# Antibody substitutions at a mixed polar and hydrophobic site on an N-acetyltransferase domain

A protein surface that mixes exposed backbone, hydrophobic side chains and charges of both signs poses several problems at once. A binder must replace the hydrogen bonds of displaced water, fit the nonpolar surface and accommodate the charges. Here an antibody Fv faced such a site, built from strands, a loop and flanking helices, on an N-acetyltransferase domain-containing protein. All structures and binding effects described here were computed rather than measured.

Target: MTDGRGELIDKADENRFEQDFNSEGGAGQVWADYAVRGDARMILHVEADHALRGSGAAGRFMQALAERARETGMKLYPQCSYAVAWHKRHPDYDDVLA

Starting antibody: VH: QVQLQESGPGLVKPSETLSLTCTVSGFSVSLAIWHWVRQAPGKGLEWLGVIGVLGNTKYNTPFTSRLTISVDTSKNQFSLKLSSVTAADTAVYYCARLDKTTLQHWGQGTLVTVSS VL: EIVLTQSPDFQSVTPKEKVTITCRASQSVKNGVHWYQQKPDQSPKLLIKHTSTLQSGIPSRFSGSGSGTDFTLTINSLEAEDAATYYCQQYAYLPWTFGQGTKLEIK

Structure prediction before any mutation:
């Protein structure tokens, strides 16, 4: 796994996945806001703190989220542009798509 | 800066298809998530559905068999079609853009009356 | 479907008074509530997001609170321009749903 990252956290009380990263540009978070439908989560928005832009942290976040979905049986429904583009580039994770 | 405007017929006959277009200016329709919401006269707001960046849709349960939301990128528009309408479909129809988790940009709304 | 029930349906209030509007969800929506204001012949306008975060450009007399099933919009020291209908909305679960609305008149 990539160095400089924290544990992926499901803040279910806030409908938000988040993960801490350290990069050469600084420390920060990446997060995804979601809405729940059964065992699926519609990914509405993905954002990274400014210090993490260009670091690859958002891509590593998406991979950690997809791996968590595979492990738990949760399904993802990417809706925002970043999440859609990431899953389009990573069809080996199509099994977690709702 | 982002502006949305609904357009379409104000009167639709029962059993026919209600068809509306939302024209987007100041932003590319292909880069955001778009919603339709309606409001029957004297009633509250009702969420109809959403279309995502790849054209993937999700509709409110009562509408899944009758509702189609689509995008026309060449005209920078997205559209609503609701088939087999009845008087219960009389409402002001709003288009809206999702900003993160909120509906911040709304059209003016257009009244559609379903009547013989 | 999650039903949001607002209270009161209607209230006539004196300027400068404090108003509290409640929104009760039929099951927990966690912190997933937004509040909108709608004036006659206008589209809804976002006031409060994520239960308690004031939207940019909204006066500080508006505030929101709550969690789970019980949410509150508070308007401190009402002004005449606050005459409108107010809606809560849950976004935690699909389908998204709105409360039935609370109409405020200033008297």
């Amino acid at each position: 796994m990539t160095d400089g990252r924290g544990e992926l956290i499901d803040k279910a009380d806030e409908n938000r996945f988040e993960q801490d990263f350290n990069s050469e540009g600084g420390a920060g978070q990446v997060w995804a806001d979601y809405a729940v439908r059964g065992d699926a989560r519609m990914i509405l928005h993905v954002e990274a703190d400014h210090a993490l832009r260009g670091s690859g942290a958002a891509g590593r976040f998406m991979q950690a989220l997809a791996e968590r979905a595979r492990e738990t049986g949760m399904k993802l429904y990417p809706q925002c542009s970043y999440a859609v583009a990431w899953h389009k580039r990573h069809p080996d994770y199509d099994d977690v798509l709702a | 800066q982002v502006q949305l405007q609904e357009s379409g017929p104000g009167l639709v006959k029962p059993s026919e298809t209600l068809s509306l277009t939302c024209t987007v200016s100041g932003f590319s329709v292909s880069l955001a998530i778009w919603h339709w919401v309606r409001q029957a006269p004297g009633k509250g707001l009702e969420w109809l559905g959403v279309i995502g960046v790849l054209g993937n849709t999700k509709y409110n349960t009562p509408f899944t068999s009758r509702l189609t939301i689509s995008v026309d990128t060449s005209k920078n528009q997205f559209s609503l079609k609701l088939s087999s309408v009845t008087a219960a479909d009389t409402a002001v129809y709003y288009c809206a853009r999702l900003d993160k988790t909120t509906l911040q940009h709304w059209g003016q709304g257009t009244l559609v009356t379903v009547s013989s | 479907e999650i039903v949001l029930t607002q209270s009161p349906d209607f209230q006539s209030v004196t300027p400068k008074e404090k108003v509290t509007i409640t929104c009760r969800a039929s099951q927990s929506v966690k912190n997933g509530v937004h509040w909108y204001q709608q004036k006659p012949d206008q589209s809804p306008k976002l006031l409060i997001k994520h239960t308690s975060t004031l939207q940019s450009g909204i006066p500080s007399r508006f505030s929101g609170s709550g969690s789970g099933t019980d949410f509150t919009l508070t308007i401190n020291s009402l002004e005449a321009e606050d005459a409108a209908t107010y809606y809560c909305q849950q976004y935690a679960y699909l389908p998204w749903t709105f409360g039935q609305g609370t109409k405020l008149e200033i008297k």

Numbering is sequential along each chain, not by an antibody scheme. Antibody residues are marked heavy or light.

Initially, CDR-H1 and CDR-H2 met the target between Y77 and V84, with CDR-H2 also reaching R37 and M42. CDR-H3 lay against target D33, L44, H45 and E47, CDR-L3 ran alongside V36, and CDR-L1 reached A12 to N15. Each candidate was compared with the parent sequence, the best design up to that point.

## Heavy L98Y

The predicted effect of heavy L98Y was strongly negative. This CDR-H3 leucine had rested against target L44, a strand residue. With tyrosine, the complex could not be placed reliably, suggesting too little room for a rigid aromatic ring.

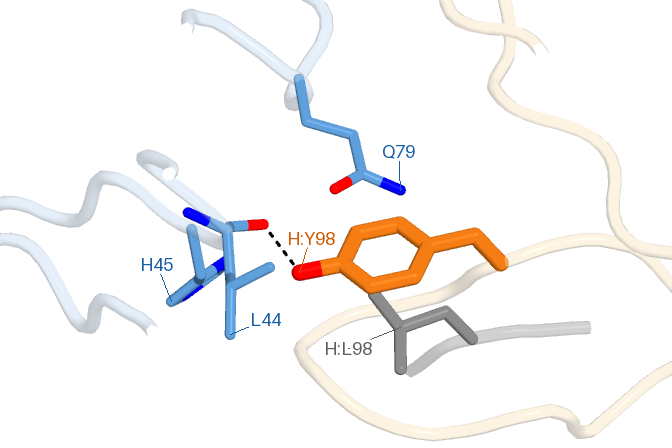
Heavy L98Y is shown with the old side chain in gray, the new one in orange, and target L44, H45 and Q79 in blue. These views use one predicted model apiece and draw its polar contacts as dashes; the text goes by what most predictions agree on, which may be fewer bonds.

## Light W96E

Light W96E, in CDR-L3, had a negative predicted effect. Tryptophan had only grazed target A35 and L44, yet glutamate left the binding geometry uncertain. A carboxylate beside these nonpolar residues may have been costly to strip of water.

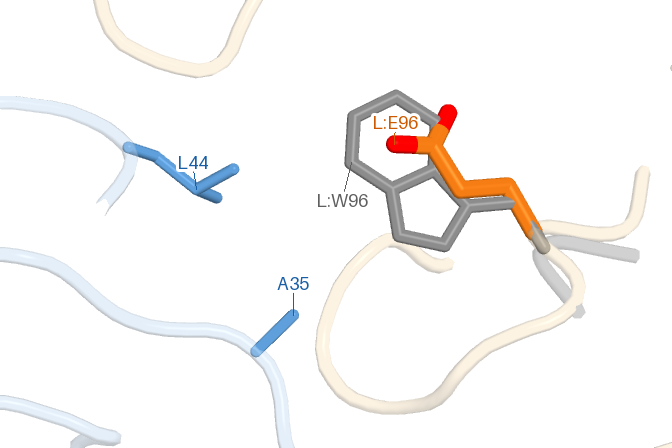
Light W96E is shown with target A35 and L44.

## Light N31T + light L94I

For light N31T + light L94I, the predicted effect was positive. In CDR-L1, threonine remained as peripheral to target D13 and E14 as asparagine had been. In CDR-L3, isoleucine preserved leucine's backbone hydrogen bond with target V36 and its packing against R37 and M42, and added contact with A35. Branching nearer the backbone may have suited this strand, although neither substitution was tested alone. Both entered the parent sequence.

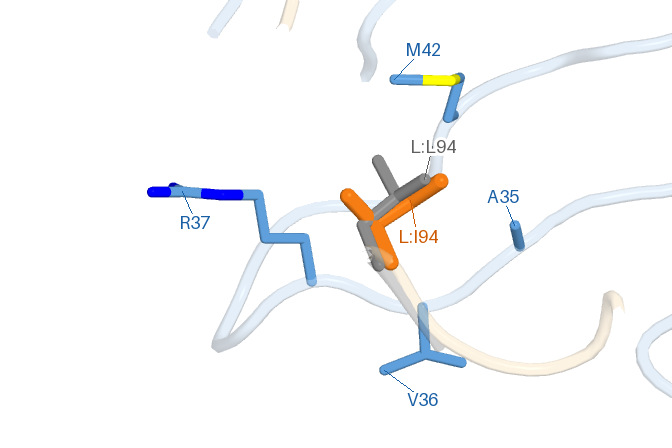
Light L94I is shown with target A35, V36, R37 and M42.

## Light W96Y

Light W96Y gave a strongly negative predicted effect. Tryptophan's marginal contact with target A35 and L44 gave way to an unresolved binding mode. Since neither tyrosine nor glutamate could replace it, the indole may have supported the antibody's own loops, a role its target contacts would not reveal.

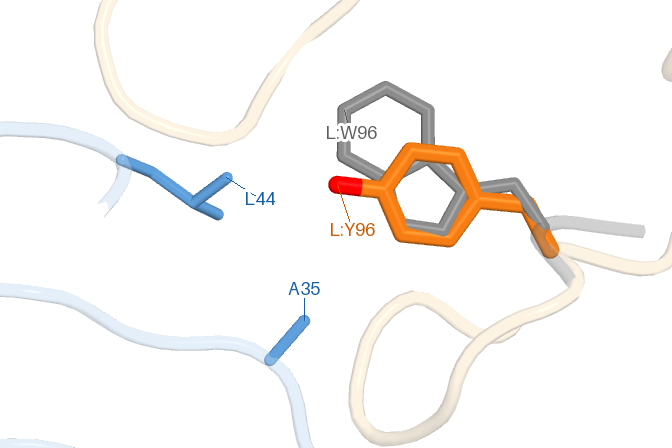
Light W96Y appears beside target A35 and L44.

## Heavy I33Y + heavy L54W

Together, heavy I33Y + heavy L54W had a negative predicted effect. The CDR-H1 tyrosine kept isoleucine's contacts with target Q79 and C80 and added a hydrogen bond to the Q79 backbone. The CDR-H2 tryptophan, like leucine, lay against target V84 and K88 on a helix. Elsewhere, heavy K58 lost its packing against target R37, and heavy L98 against target L44. The added bulk may have shifted the interface, but the responsibility could not be divided.

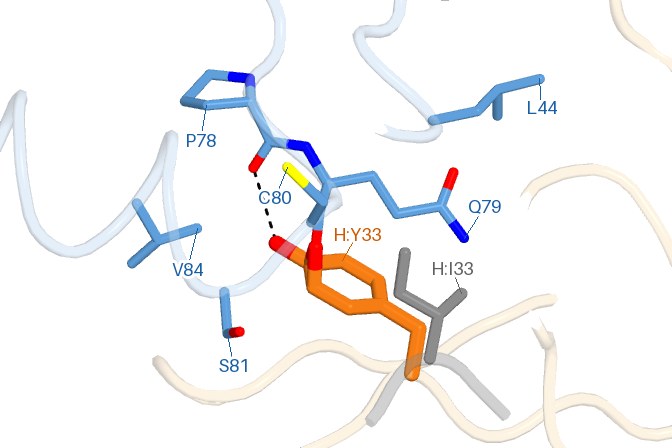
Heavy I33Y is shown with target L44, P78, Q79, C80, S81 and V84.

## Light Y93P

With light Y93P, the predicted effect was strongly negative. The CDR-L3 tyrosine had covered target V36, and proline yielded no dependable complex. Both neighbouring light residues formed backbone hydrogen bonds with target V36, so proline may have distorted that pairing as well as removing the aromatic surface.

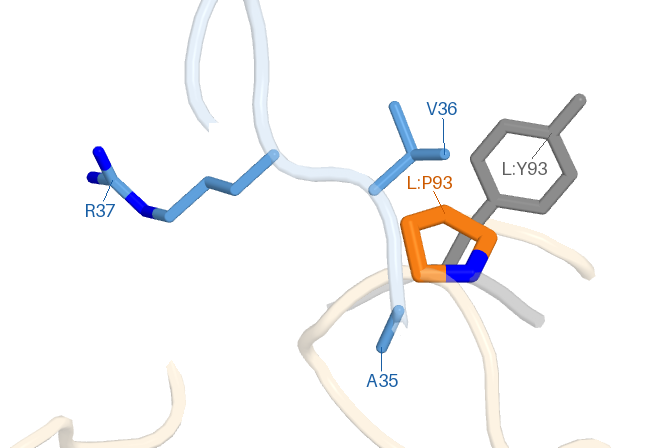
Light Y93P, laid onto the parent's pose, is shown with target A35, V36 and R37.

## Light K30S

The candidate carrying light K30S showed a strongly negative predicted effect. This CDR-L1 lysine had packed against target A12 and D13 and hydrogen-bonded to N15 and the A12 backbone. The serine variant had no well-defined placement, leaving open whether the cause was losing lysine or introducing serine.

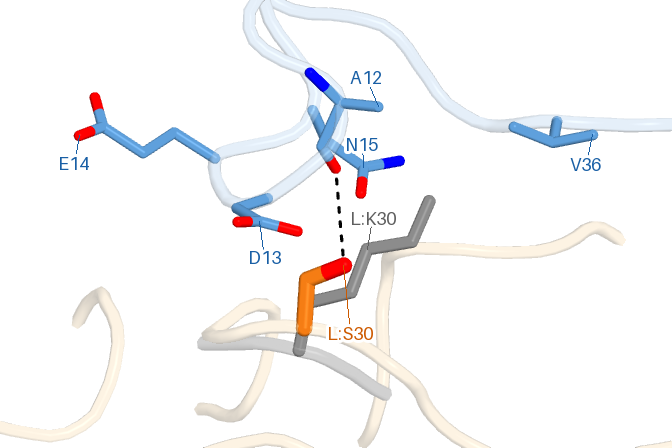
Light K30S appears with target A12, D13, E14, N15 and V36.

## Light Y93N

Light Y93N was strongly negative in its predicted effect. Where tyrosine had lain against target V36, asparagine gave no reliable arrangement. Asparagine lacks proline's backbone constraint, so the two results together suggested a need for a broad side chain over the hydrophobic valine.

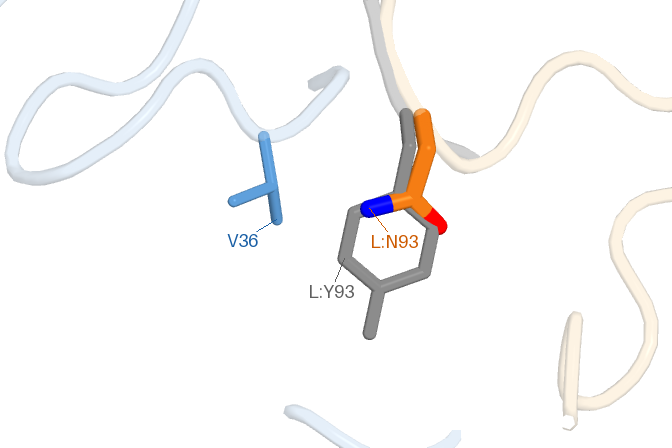
Light Y93N is shown beside target V36.

## Heavy L98F + light A92G

The predicted effect of heavy L98F + light A92G was strongly negative. Leucine had contacted target L44, while the backbone of the CDR-L3 alanine had hydrogen-bonded to target N15 and V36. The new complex was too uncertain to interpret. Phenylalanine may have crowded its site, as proposed for tyrosine, or glycine may have loosened the loop.

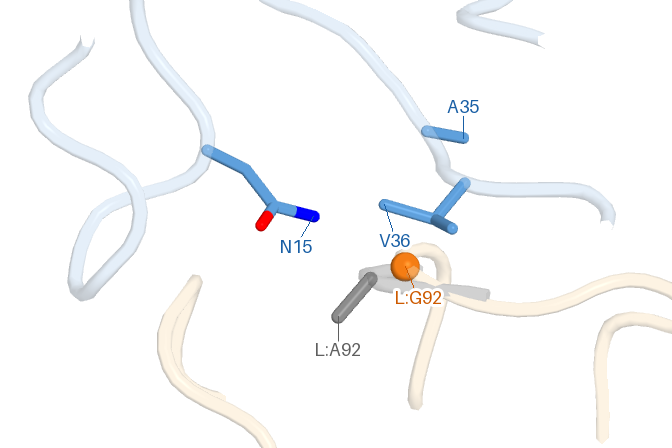
Light A92G, laid onto the parent's pose, is shown with target N15, A35 and V36.

## Heavy G52L

Heavy G52L produced a strongly negative predicted effect. The CDR-H2 glycine had just brushed target Q79, and no convincing binding mode emerged with leucine. Having no side chain here probably allowed the two loops to approach closely.

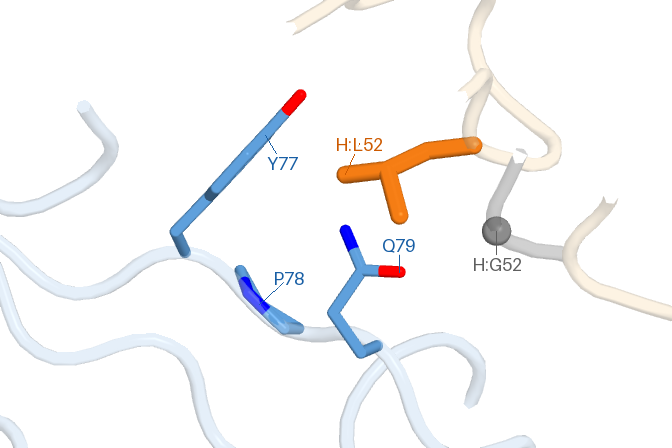
Heavy G52L appears with target Y77, P78 and Q79.

## Light I94W

For light I94W, the predicted effect was strongly negative. Isoleucine had fitted among target A35, R37 and M42 while its backbone bonded to V36. Tryptophan left the antibody's position in doubt, plausibly because a space that accepted leucine and isoleucine could not hold an indole.

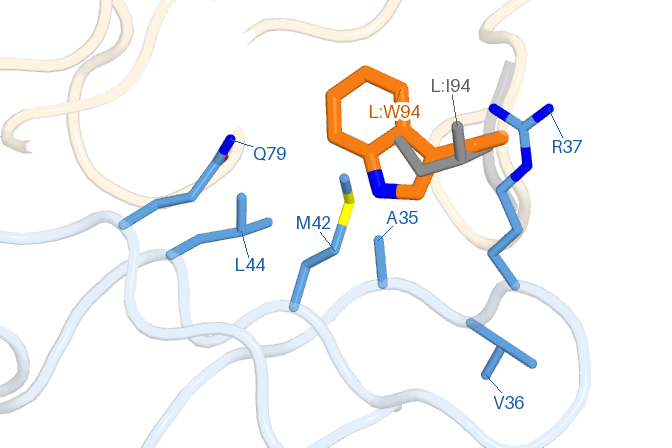
Light I94W is shown with target A35, V36, R37, M42, L44 and Q79.

## Heavy K100N + light A92Y

Heavy K100N + light A92Y had a strongly negative predicted effect. The CDR-H3 lysine had lain against target H45 and formed a salt bridge with E47, while alanine had made backbone bonds to target N15 and V36. No trustworthy complex resulted. Neutral asparagine could not supply the salt bridge, and tyrosine may have obstructed the backbone pairing, but neither cause was isolated.

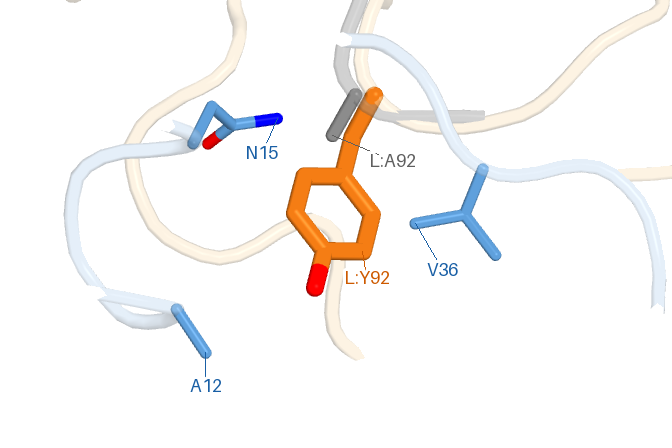
Light A92Y appears with target A12, N15 and V36.

## Heavy I33N + light T31R

The predicted effect of heavy I33N + light T31R was about neutral. Asparagine kept contact with target Q79 and bonded to its backbone, but gave up isoleucine's packing against C80. Arginine, replacing a peripheral threonine, reached target E14 and formed a salt bridge with D33. Heavy L98 meanwhile lost contact with target L44. Polar gains may have offset packing losses, and the parent sequence was retained.

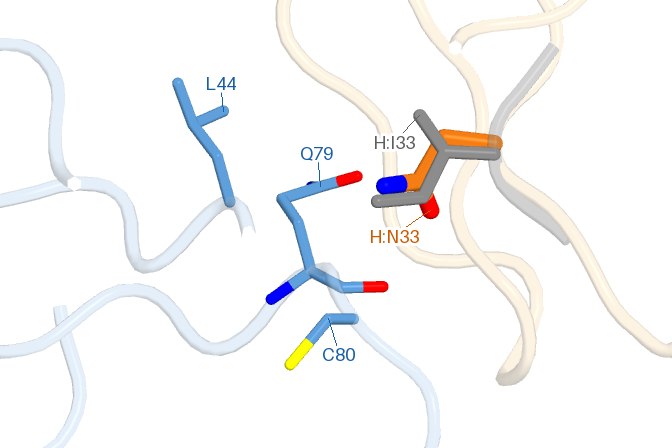
Heavy I33N is shown with target L44, Q79 and C80.

## Heavy K58A

Heavy K58A gave a strongly positive predicted effect. The CDR-H2 lysine had packed against target R37, M42 and Y77, but this put its positive charge close to that of R37. Alanine only skimmed target R37 and M42. Relief of repulsion apparently outweighed the lost packing, and the substitution joined the parent sequence.

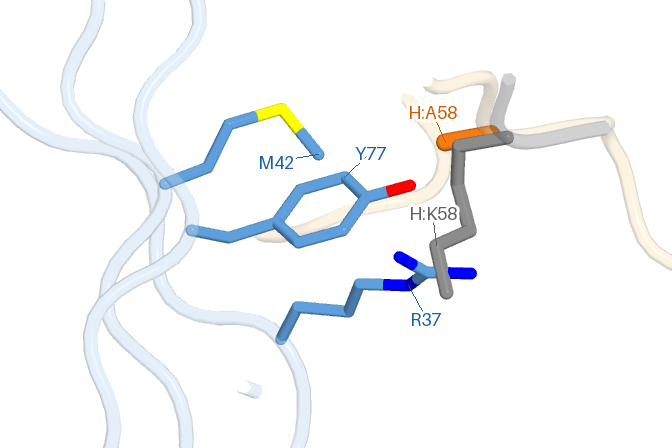
Heavy K58A appears with target R37, M42 and Y77.

## Heavy G52E

With heavy G52E, the predicted effect was strongly negative. Glutamate pressed against target Q79, which glycine had scarcely reached. However, heavy V53 lost its backbone hydrogen bond with target Q79 and its contact with C80, and heavy I33 parted from target L44. As with leucine, a side chain here seemed to hold the loops apart.

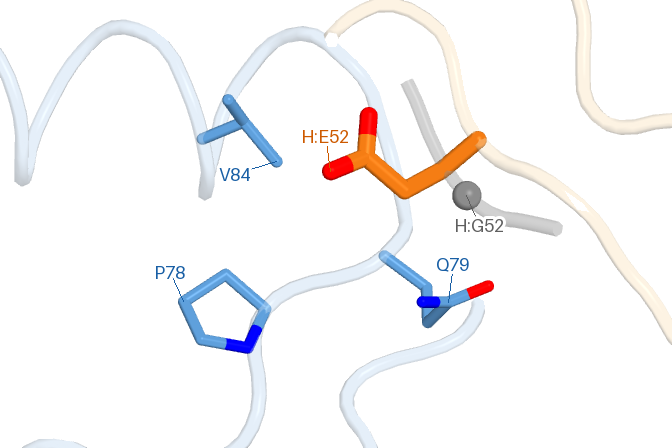
Heavy G52E is shown with target P78, Q79 and V84.

## Heavy V53L

Heavy V53L, in CDR-H2, had a strongly negative predicted effect. Valine had nestled against target Q79, C80, S81 and V84, with a backbone hydrogen bond to Q79. Leucine retained only S81 and V84. Heavy V50 also lost its packing against target Q79, heavy N56 its backbone bond to that residue, and heavy I33 its contact with target L44. The longer side chain probably displaced a closely fitted loop.

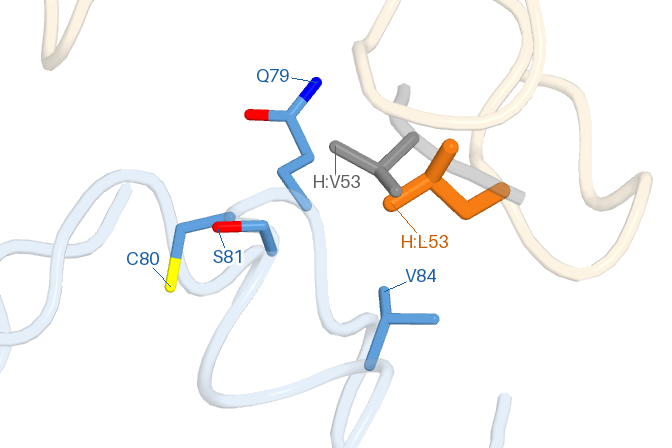
Heavy V53L appears with target Q79, C80, S81 and V84.

## Light K30G

The predicted effect of light K30G was positive, and it was carried forward. Glycine gave up lysine's hydrogen bonds to target A12 and N15 and hardly reached D13. In exchange, light T31 formed a backbone hydrogen bond with target D13, and light Y91 packed against target N15 and L44. Lysine was therefore dispensable. Glycine may have allowed a backbone shape or a close approach that serine could not.

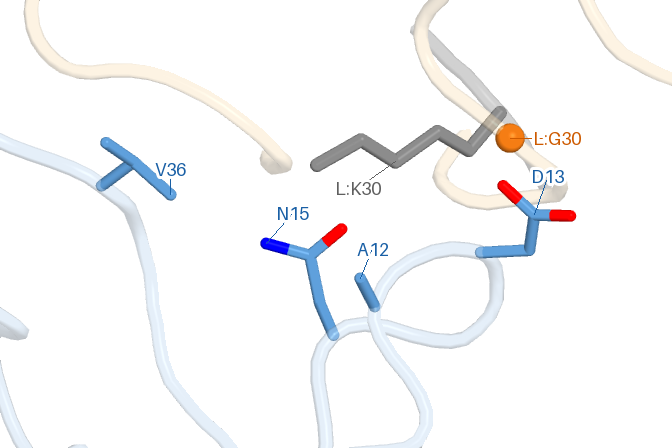
Light K30G is shown with target A12, D13, N15 and V36.

## Heavy K58A + light K30G + light N31T + light L94I

The best design combined these substitutions. Their predicted effect relative to the start was strongly positive, and the interface was modelled with confidence.

Best design: VH: QVQLQESGPGLVKPSETLSLTCTVSGFSVSLAIWHWVRQAPGKGLEWLGVIGVLGNTAYNTPFTSRLTISVDTSKNQFSLKLSSVTAADTAVYYCARLDKTTLQHWGQGTLVTVSS VL: EIVLTQSPDFQSVTPKEKVTITCRASQSVGTGVHWYQQKPDQSPKLLIKHTSTLQSGIPSRFSGSGSGTDFTLTINSLEAEDAATYYCQQYAYIPWTFGQGTKLEIK

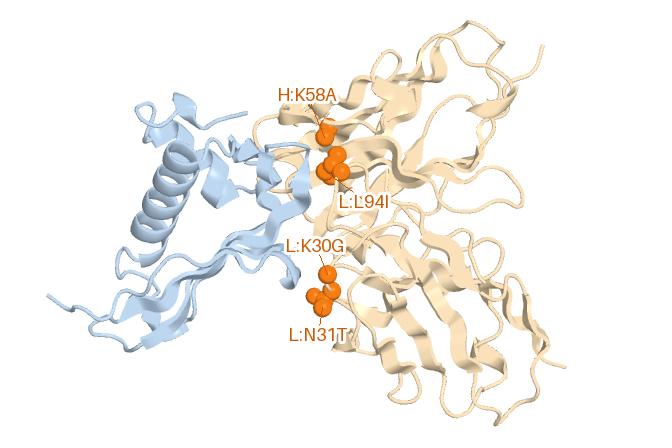
The whole complex is shown with the target in pale blue, the antibody in pale orange, and side chains that differ from the start as orange spheres.

## What the predictions favored

Along the target strand around V36, the predictions favored backbone pairing through light A92 and light I94. Light 94 suited a branched aliphatic side chain rather than tryptophan, while light Y93 and light W96 tolerated none of the replacements tried. Near target D13, light 30 did best as glycine, and serine was no substitute.

At the target loop around Q79, they favored a compact fit, with glycine at heavy 52 and valine at heavy 53, supported by heavy I33, V50 and N56. Against target L44, heavy 98 preferred leucine to tyrosine. Beside target R37, heavy 58 was better small and neutral than positive. The best design also kept heavy K100 paired with target E47, although that bridge was never tested alone.

The predictions thus argued against like charge near target R37, extra bulk at closely fitted positions, and side-chain contacts gained at the expense of neighbouring backbone hydrogen bonds.